# Side chains at the interface of a minibinder and an archaeal RNA-processing protein

The target, from an archaeal RNA-processing protein: MKQNTDHPLGKAEDGKAEEHSETGQPLQPLQQPHPSRQSQSQDELQYSYELKIPKERIAVLIGKEGVVKADIETSTNSKLNIDSEEGDVIITGTDTIGMFSARDVVRAIGRGVNPDIALRLLKPDYCVEIINLKEHLGDASIKKLMRLKGRIIGAEGKARRTIEELTESSICVYGKTITMIGEIQNVSVARRAVESLLAGSPHASVYSWLEKNKRTMKERKVQQSLGL

The starting design, an 82-residue minibinder: MSKEEFKEYLGLMAFDVRDKFGDDGLLQFLYYVDEEIGEIKTKEDLEAVHNEFNAKKENGEIDDLTEEQQEQAARVFTSLKQ

Structure prediction before any mutation:
């Protein structure tokens, strides 16, 4: 059933969302889920986890007529309580694995990922990795931030697309973060490629070992299908 | 401890490990747990393994996984999310 009262007004993303994109708050430290005092039975402890995302992303998290929020809740057996004025999201549920996935989707959306890509994290073999560029900036300057982002995106987005194709992953550069989504081994490889570019490795060198890695993984799949 | 309790506690520890050490650390942890799985009978056993891993990881005493070990850990991860 669609809930018109849960429909994001969307107006929180007017000009204000653009004002915060470049200076986005650092990725907040994550807390472990912990038992809720509102547990209903001894067999089903209720867990709670709170996180904050940029206010301009709240409407995206909710989705038109609440459809994105509902998809997350249904697929993870969880409840999302969203404070659109503060950007607070409280995830509750009885399934810590479901909450692991729900948190990942919420974090990805908060870091600029489109919902249709973020919802892939509900699949068992998918994961997300988020690189906080502040860790690579030291005494950050906007000029260095833009240079690092430019290395990952590349001319006309070619660097990002090349990494995405070679790793079968999705990459989103948003504010001071780089987010990668895909199957866990692919994301691990994509993260290493991104870290190498941030450290100054030549793009050609990074692409070369990505090609080698892709070939090696393909060879292992063939061996496994042949019983070798 | 039951299979459901094991997955519940392992899920909480997976949260902790990934938050501290990233996806690479998570894979290392899942591999570490899988190698000890036959000796983990109680919640306290799992907590001890979790604490030992964290301490060794912080001290740089956890080896990088081979590609084969990464695939094993990835299967554990997928199984955990099913």

The site combines hydrophobic target residues, including Ile97, Phe100 and Ile184, with several arginines and a stretch of loop and strand running from Lys123 to Glu129. Binder helix 1 lies against target Thr96 and Phe100, helix 2 begins beside target Glu129 and Ser188, and helix 4 extends from target Arg220 to Pro124.

All structures and binding effects here are computed estimates that await experimental confirmation. Each variant is made from, and compared with, the best design so far, called the template.

## Helices 1 and 4 around target Ile97 and Phe100

Lys81Glu reverses a charge on binder helix 4, where the lysine rests against target Ile97 and Pro124 and hydrogen-bonds to the backbone of Leu121, Lys123 and Tyr126. Predicted affinity is lower than the template's. The variant cannot be placed reliably, but a likely cause is that glutamate cannot donate hydrogen bonds to backbone carbonyls.

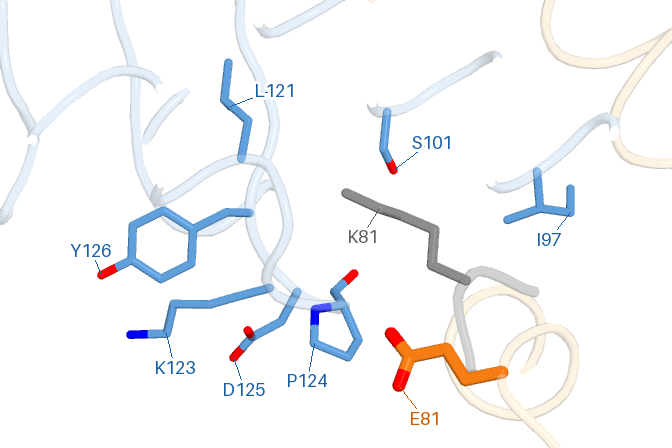
Lys81Glu, overlaid on the template's pose near target Leu121, Lys123 and Tyr126, with the old side chain gray, the new one orange and target residues blue. Each close-up shows one of several predicted models, with close polar atoms joined by dashes; a bond that most other predictions lack is treated as absent in the text.

Phe15Tyr adds a hydroxyl to a helix 1 ring that lies against target Phe100. Predicted affinity is essentially unaltered, and phenylalanine stays. The modelled arrangement is too uncertain to show what the hydroxyl does.

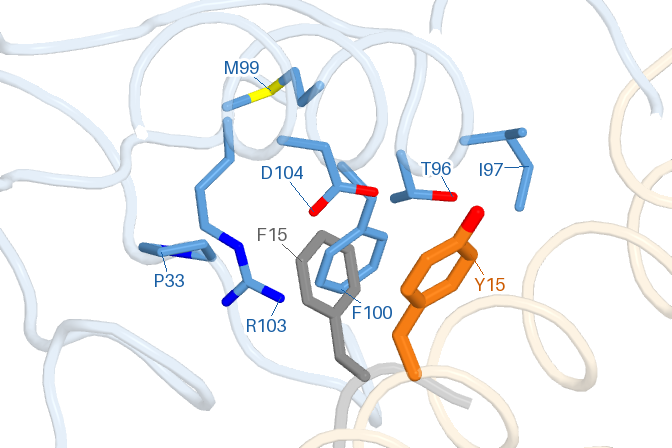
Phe15Tyr beside target Pro33, Met99, Phe100 and Arg103.

Glu8Asn replaces a helix 1 glutamate that touches and hydrogen-bonds to target Tyr47, while its backbone bonds to target Thr96. Set against the template, this variant is predicted to be a far stronger binder, and it becomes the new template. Asn8 keeps the backbone bond and adds hydrogen bonds to the target's Thr96 side chain and the backbone of Thr94 and Thr96. The short, neutral amide probably fits because it can both donate and accept. Nearby, binder Ala14 gains contact with target Phe100, while binder Leu12 loses a backbone bond to target Gln32.

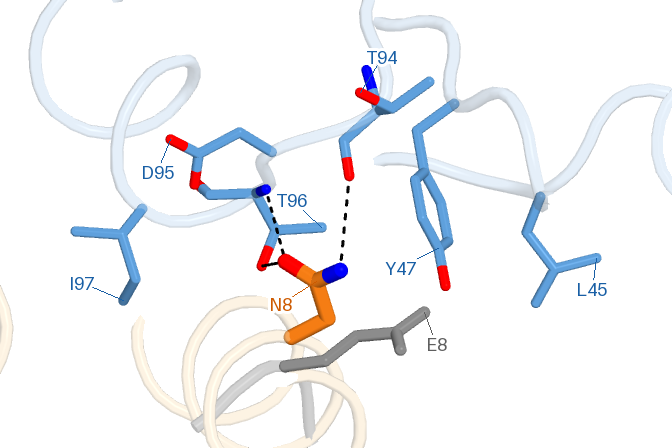
Glu8Asn with target Tyr47, Thr94 and Thr96.

Phe77Val removes a helix 4 ring that contacts target Asp125 and Ile184. With the template as baseline, the replacement sharply lowers predicted affinity. Valine reaches only Ile184, binder Ala74 leaves target Gln185, and binder Lys81 loses its bonds to target Leu121 and Lys123. A short, β-branched side chain may seat this helix poorly.

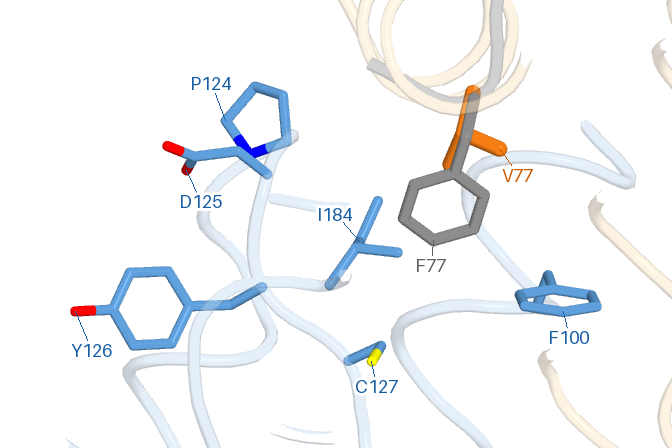
Phe77Val facing target Asp125, Cys127 and Ile184.

## Helix 1 and the adjoining loop

Arg18Lys alters a binder residue that touches target Phe100 and forms a salt bridge with Asp104, but sits near the target's positive Arg103 and Arg107. The prediction is a probable improvement, and Lys18 enters the template. In this model lysine keeps the Phe100 contact and trades the salt bridge for a hydrogen bond to the backbone of target Val128. It no longer crowds the arginines, so reduced repulsion may contribute.

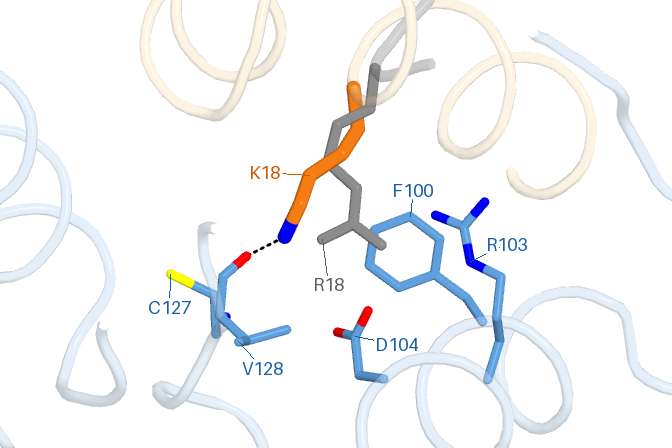
Arg18Lys among target Phe100, Arg103, Asp104 and Val128.

Gly22Ala adds a methyl group in the binder loop, where glycine only grazes target Glu129. Computed affinity is far lower than the template's, and no dependable pose emerges. Contacts do not explain the loss, though the turn may need backbone angles that glycine adopts most easily.

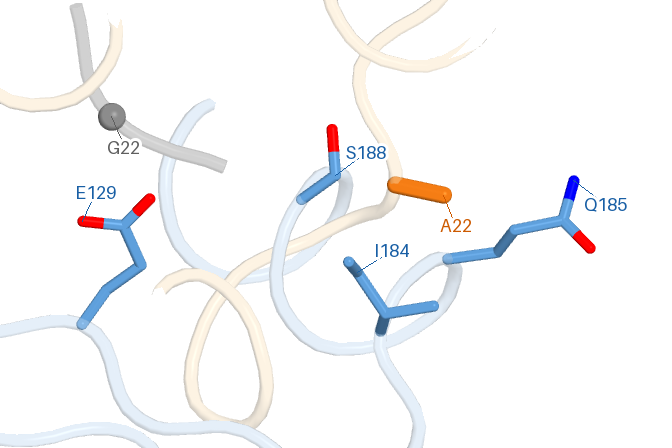
Gly22Ala, overlaid on the template's pose near target Glu129, Ile184 and Ser188.

Leu12Pro replaces a helix 1 leucine nestled against target Pro33, Tyr47 and Thr96. Predicted affinity is compromised. Proline retains only Thr96, and binder Asn8 loses its packing against that residue. Lacking an amide hydrogen, proline probably disturbs the helix as well as covering less surface.

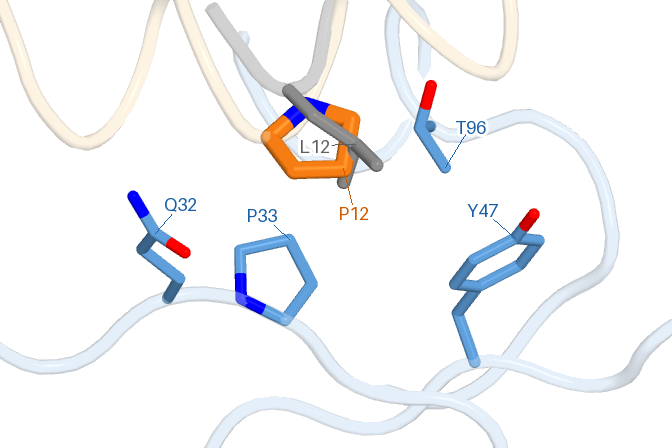
Leu12Pro with target Gln32, Pro33, Tyr47 and Thr96.

Phe15Leu removes a ring that, in the current template, contacts target Pro33, Tyr49, Met99, Phe100 and Arg103. The variant is expected to be a far weaker binder than the template. Leucine touches only Phe100, which binder Phe77 now also meets. The broad aromatic ring seems necessary to span this pocket.

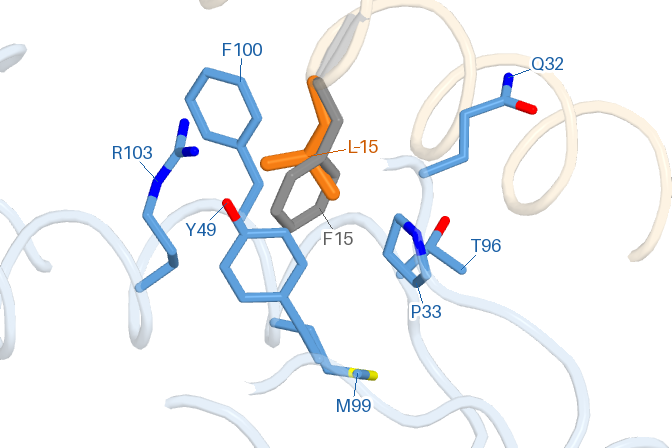
Phe15Leu among target Pro33, Tyr49, Met99, Phe100 and Arg103.

## Helices 4 and 2 beside target Arg220 and Glu129

Glu71Tyr replaces a helix 4 glutamate that forms a salt bridge with target Arg220 and a hydrogen bond with Gln224. Relative to the template, it lowers modelled affinity. Tyrosine merely leans on Gln224, which apparently does not repay the lost polar interactions.

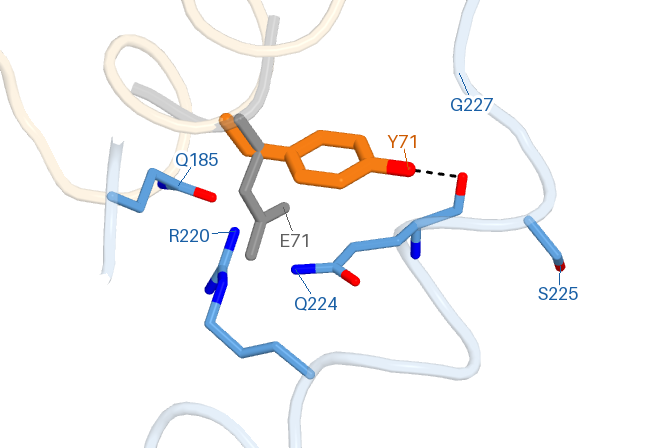
Glu71Tyr beside target Arg220 and Gln224.

Asp23Val changes a helix 2 residue that lies against target Cys127, Glu129 and Ile184, bonding to Glu129 through its backbone while bringing two negative charges together. A probable improvement is predicted, and Val23 is carried forward. Valine preserves the packing and backbone bond and also reaches target Ser188. It likely helps by removing repulsion at a partly hydrophobic patch. Elsewhere, binder Asp19, Gln70 and Phe77 gain interactions with target Arg107, Ser188 and Phe100, respectively.

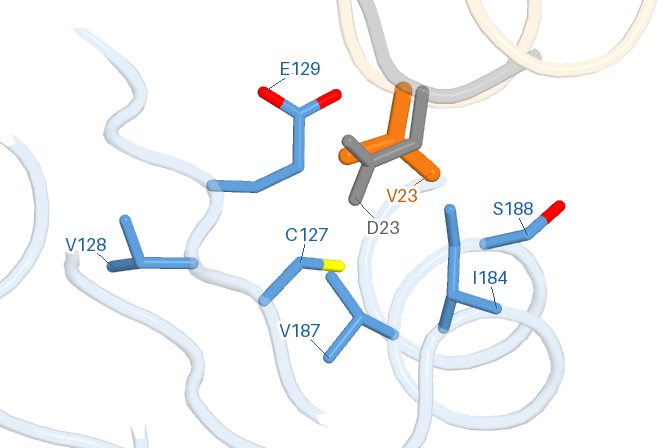
Asp23Val with target Cys127, Glu129, Ile184 and Ser188.

Val23Phe enlarges the side chain now touching target Cys127, Glu129, Ile184 and Ser188. Predicted affinity is similar to the template's, so valine stays. The ring loses Ser188 and the backbone bond to Glu129, and binder Asp24 loses its polar partners. New packing by binder Leu26 and Ala74 may compensate.

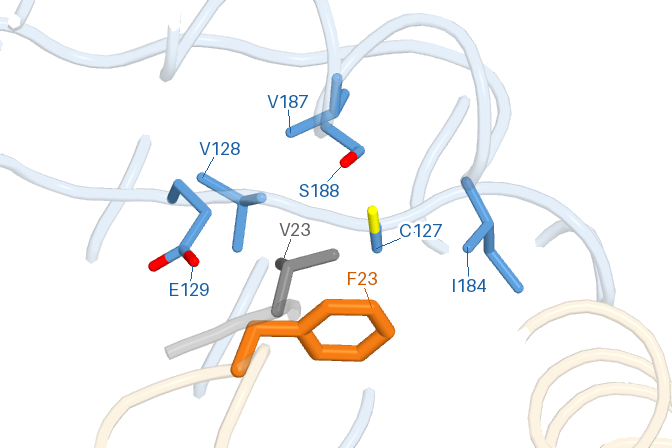
Val23Phe against target Cys127, Glu129 and Ile184.

## Helix 4 along the target's Pro124 loop

Lys81Asp puts a short acid in place of the lysine that bonds to the backbone of target Leu121, Lys123 and Tyr126. Predicted affinity is severely compromised. Aspartate loses all those bonds and the contact with target Ile97, touching only Pro124. As with glutamate, a negative charge probably suits these carbonyl oxygens poorly.

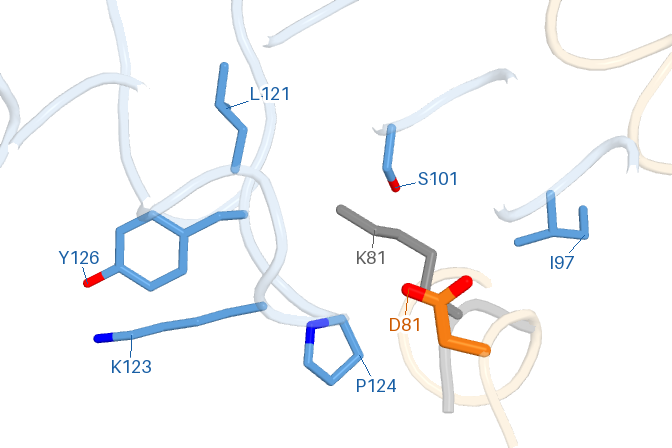
Lys81Asp near target Ile97, Leu121, Lys123, Pro124 and Tyr126.

Phe77Tyr adds a hydroxyl to a ring now contacting target Phe100, Asp125, Tyr126, Cys127 and Ile184. The variant is modelled as a roughly equivalent binder, and the template stands. Tyrosine gains a hydrogen bond to the Tyr126 backbone but loses Phe100, changes that may cancel.

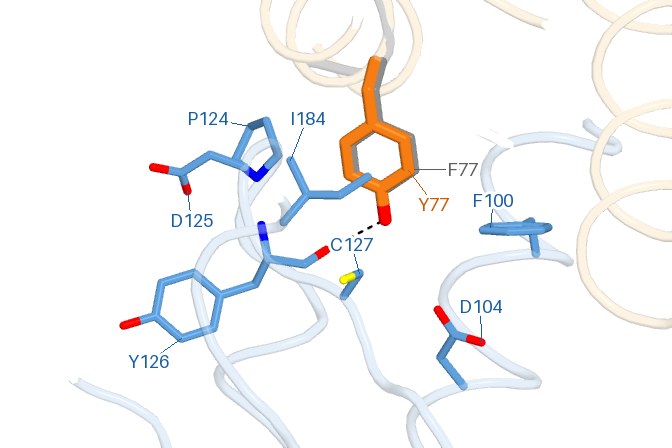
Phe77Tyr with target Phe100, Tyr126, Cys127 and Ile184.

## The surface around target Ser188

Asp24Trp replaces a helix 2 aspartate that hydrogen-bonds to target Ser188 and pairs with Arg192. It keeps predicted affinity near baseline and is not adopted. Tryptophan lies against Arg192, and this packing may offset the lost polar bonds.

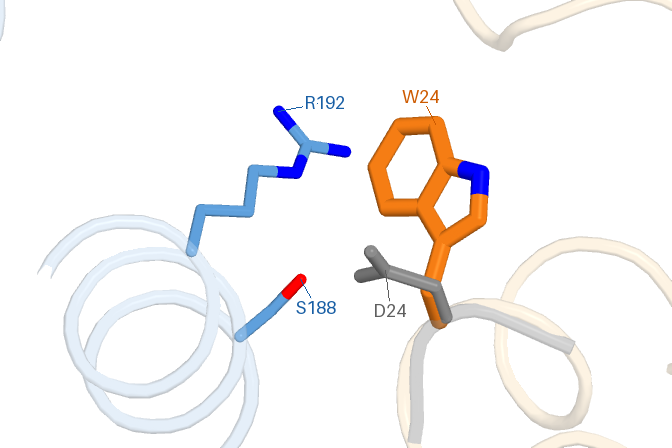
Asp24Trp beside target Ser188 and Arg192.

Gln70Met removes a helix 4 amide that touches target Gln185 and hydrogen-bonds to Ser188. The prediction is a probable wash, so glutamine stays. Methionine keeps only the Gln185 contact, suggesting that the hydrogen bond adds little.

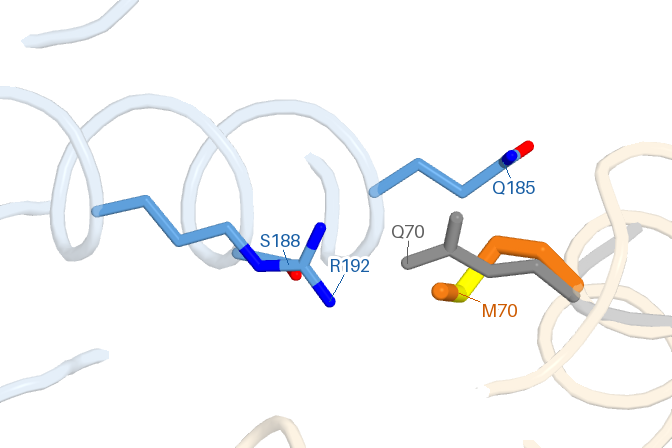
Gln70Met near target Gln185, Ser188 and Arg192.

Asp24Ser shortens and neutralizes the binder's partner for target Ser188 and Arg192. Computed affinity is similar, leaving the template unchanged. Serine only brushes target Glu129 and Ser188, so the aspartate's bonds appear dispensable, perhaps because water competes for them.

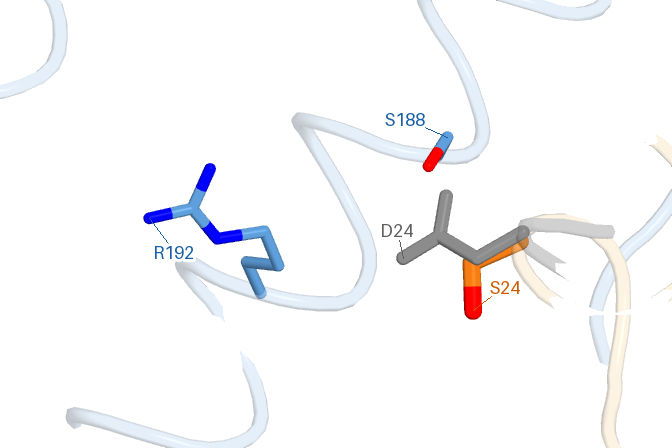
Asp24Ser with target Ser188 and Arg192.

## Positions facing target Ile97 and Ile184

Lys7Asn changes a helix 1 residue in only glancing contact with target Thr96 and Ile97. The variant is predicted to bind about as well as the template, which is retained. Asparagine is just as peripheral, which probably explains the indifference.

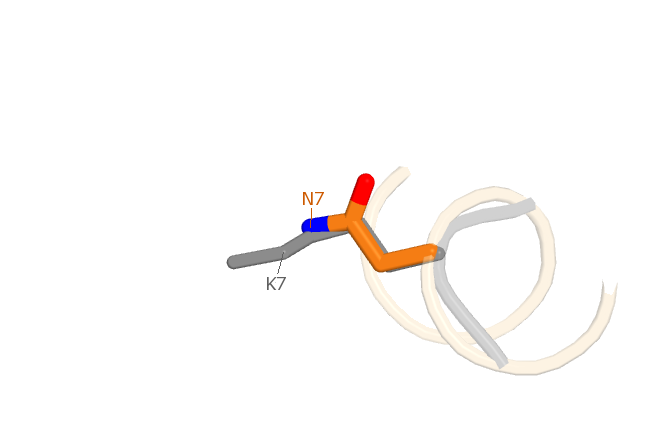
Lys7Asn, with no target residue close enough to be drawn.

Phe77Leu substitutes an aliphatic side chain for the ring touching target Phe100, Ile184 and Asp125 through Cys127. It holds modelled affinity near baseline, and phenylalanine stays. Like valine, leucine contacts only Ile184, so its own contacts do not explain the difference between them. Leucine may support the helix better: binder Lys81 loses its bond to target Leu121 but keeps the others, and binder Leu26 and Ala74 gain packing.

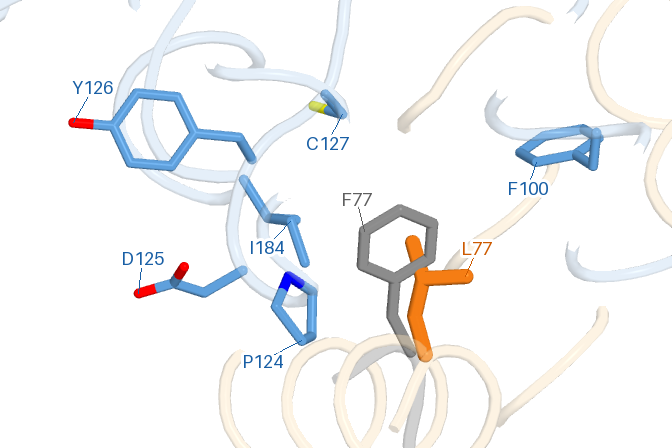
Phe77Leu among target Phe100, Asp125, Tyr126, Cys127 and Ile184.

## The whole interface

The best design carries Glu8Asn, Arg18Lys and Asp23Val, and is predicted to bind far better than the start, with a confidently modelled interface.

Its sequence: MSKEEFKNYLGLMAFDVKDKFGVDGLLQFLYYVDEEIGEIKTKEDLEAVHNEFNAKKENGEIDDLTEEQQEQAARVFTSLKQ

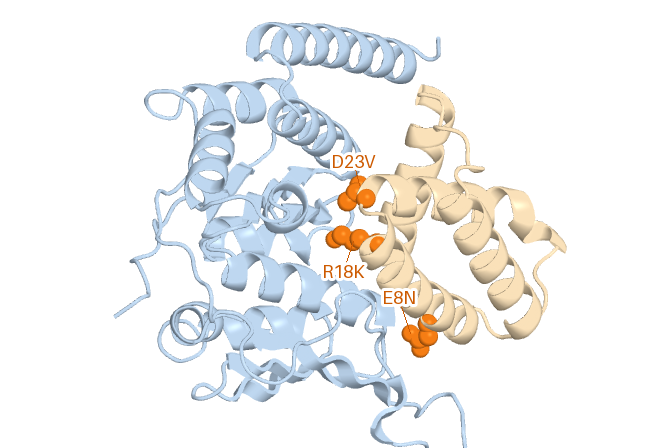
The final complex, with the target pale blue, the binder pale orange and the side chains of binder Asn8, Lys18 and Val23 as orange spheres.

On binder helix 1, the predictions favor a short amide at position 8 to bond with target Thr94 and Thr96, leucine at 12, and an aromatic ring at 15 for the pocket beside target Phe100. At binder position 18, close to the target's arginines, they prefer lysine to arginine. They also favor glycine at 22 and a hydrophobic residue, valine or phenylalanine, at 23.

On helix 4, they favor glutamate at 71 opposite target Arg220, a sizeable side chain at 77 (phenylalanine, tyrosine or leucine), and lysine at 81 to bond with the backbone around target Pro124. Binder positions 7, 24 and 70 tolerate the replacements tried.

The choices predicted to weaken binding are acids at binder positions 23 and 81, glutamate at 8, proline at 12, leucine at 15, alanine at 22, tyrosine at 71 and valine at 77. Overall, the models favor a binder that fills the target's hydrophobic patches, offers hydrogen bonds to its exposed backbone and keeps like charges apart.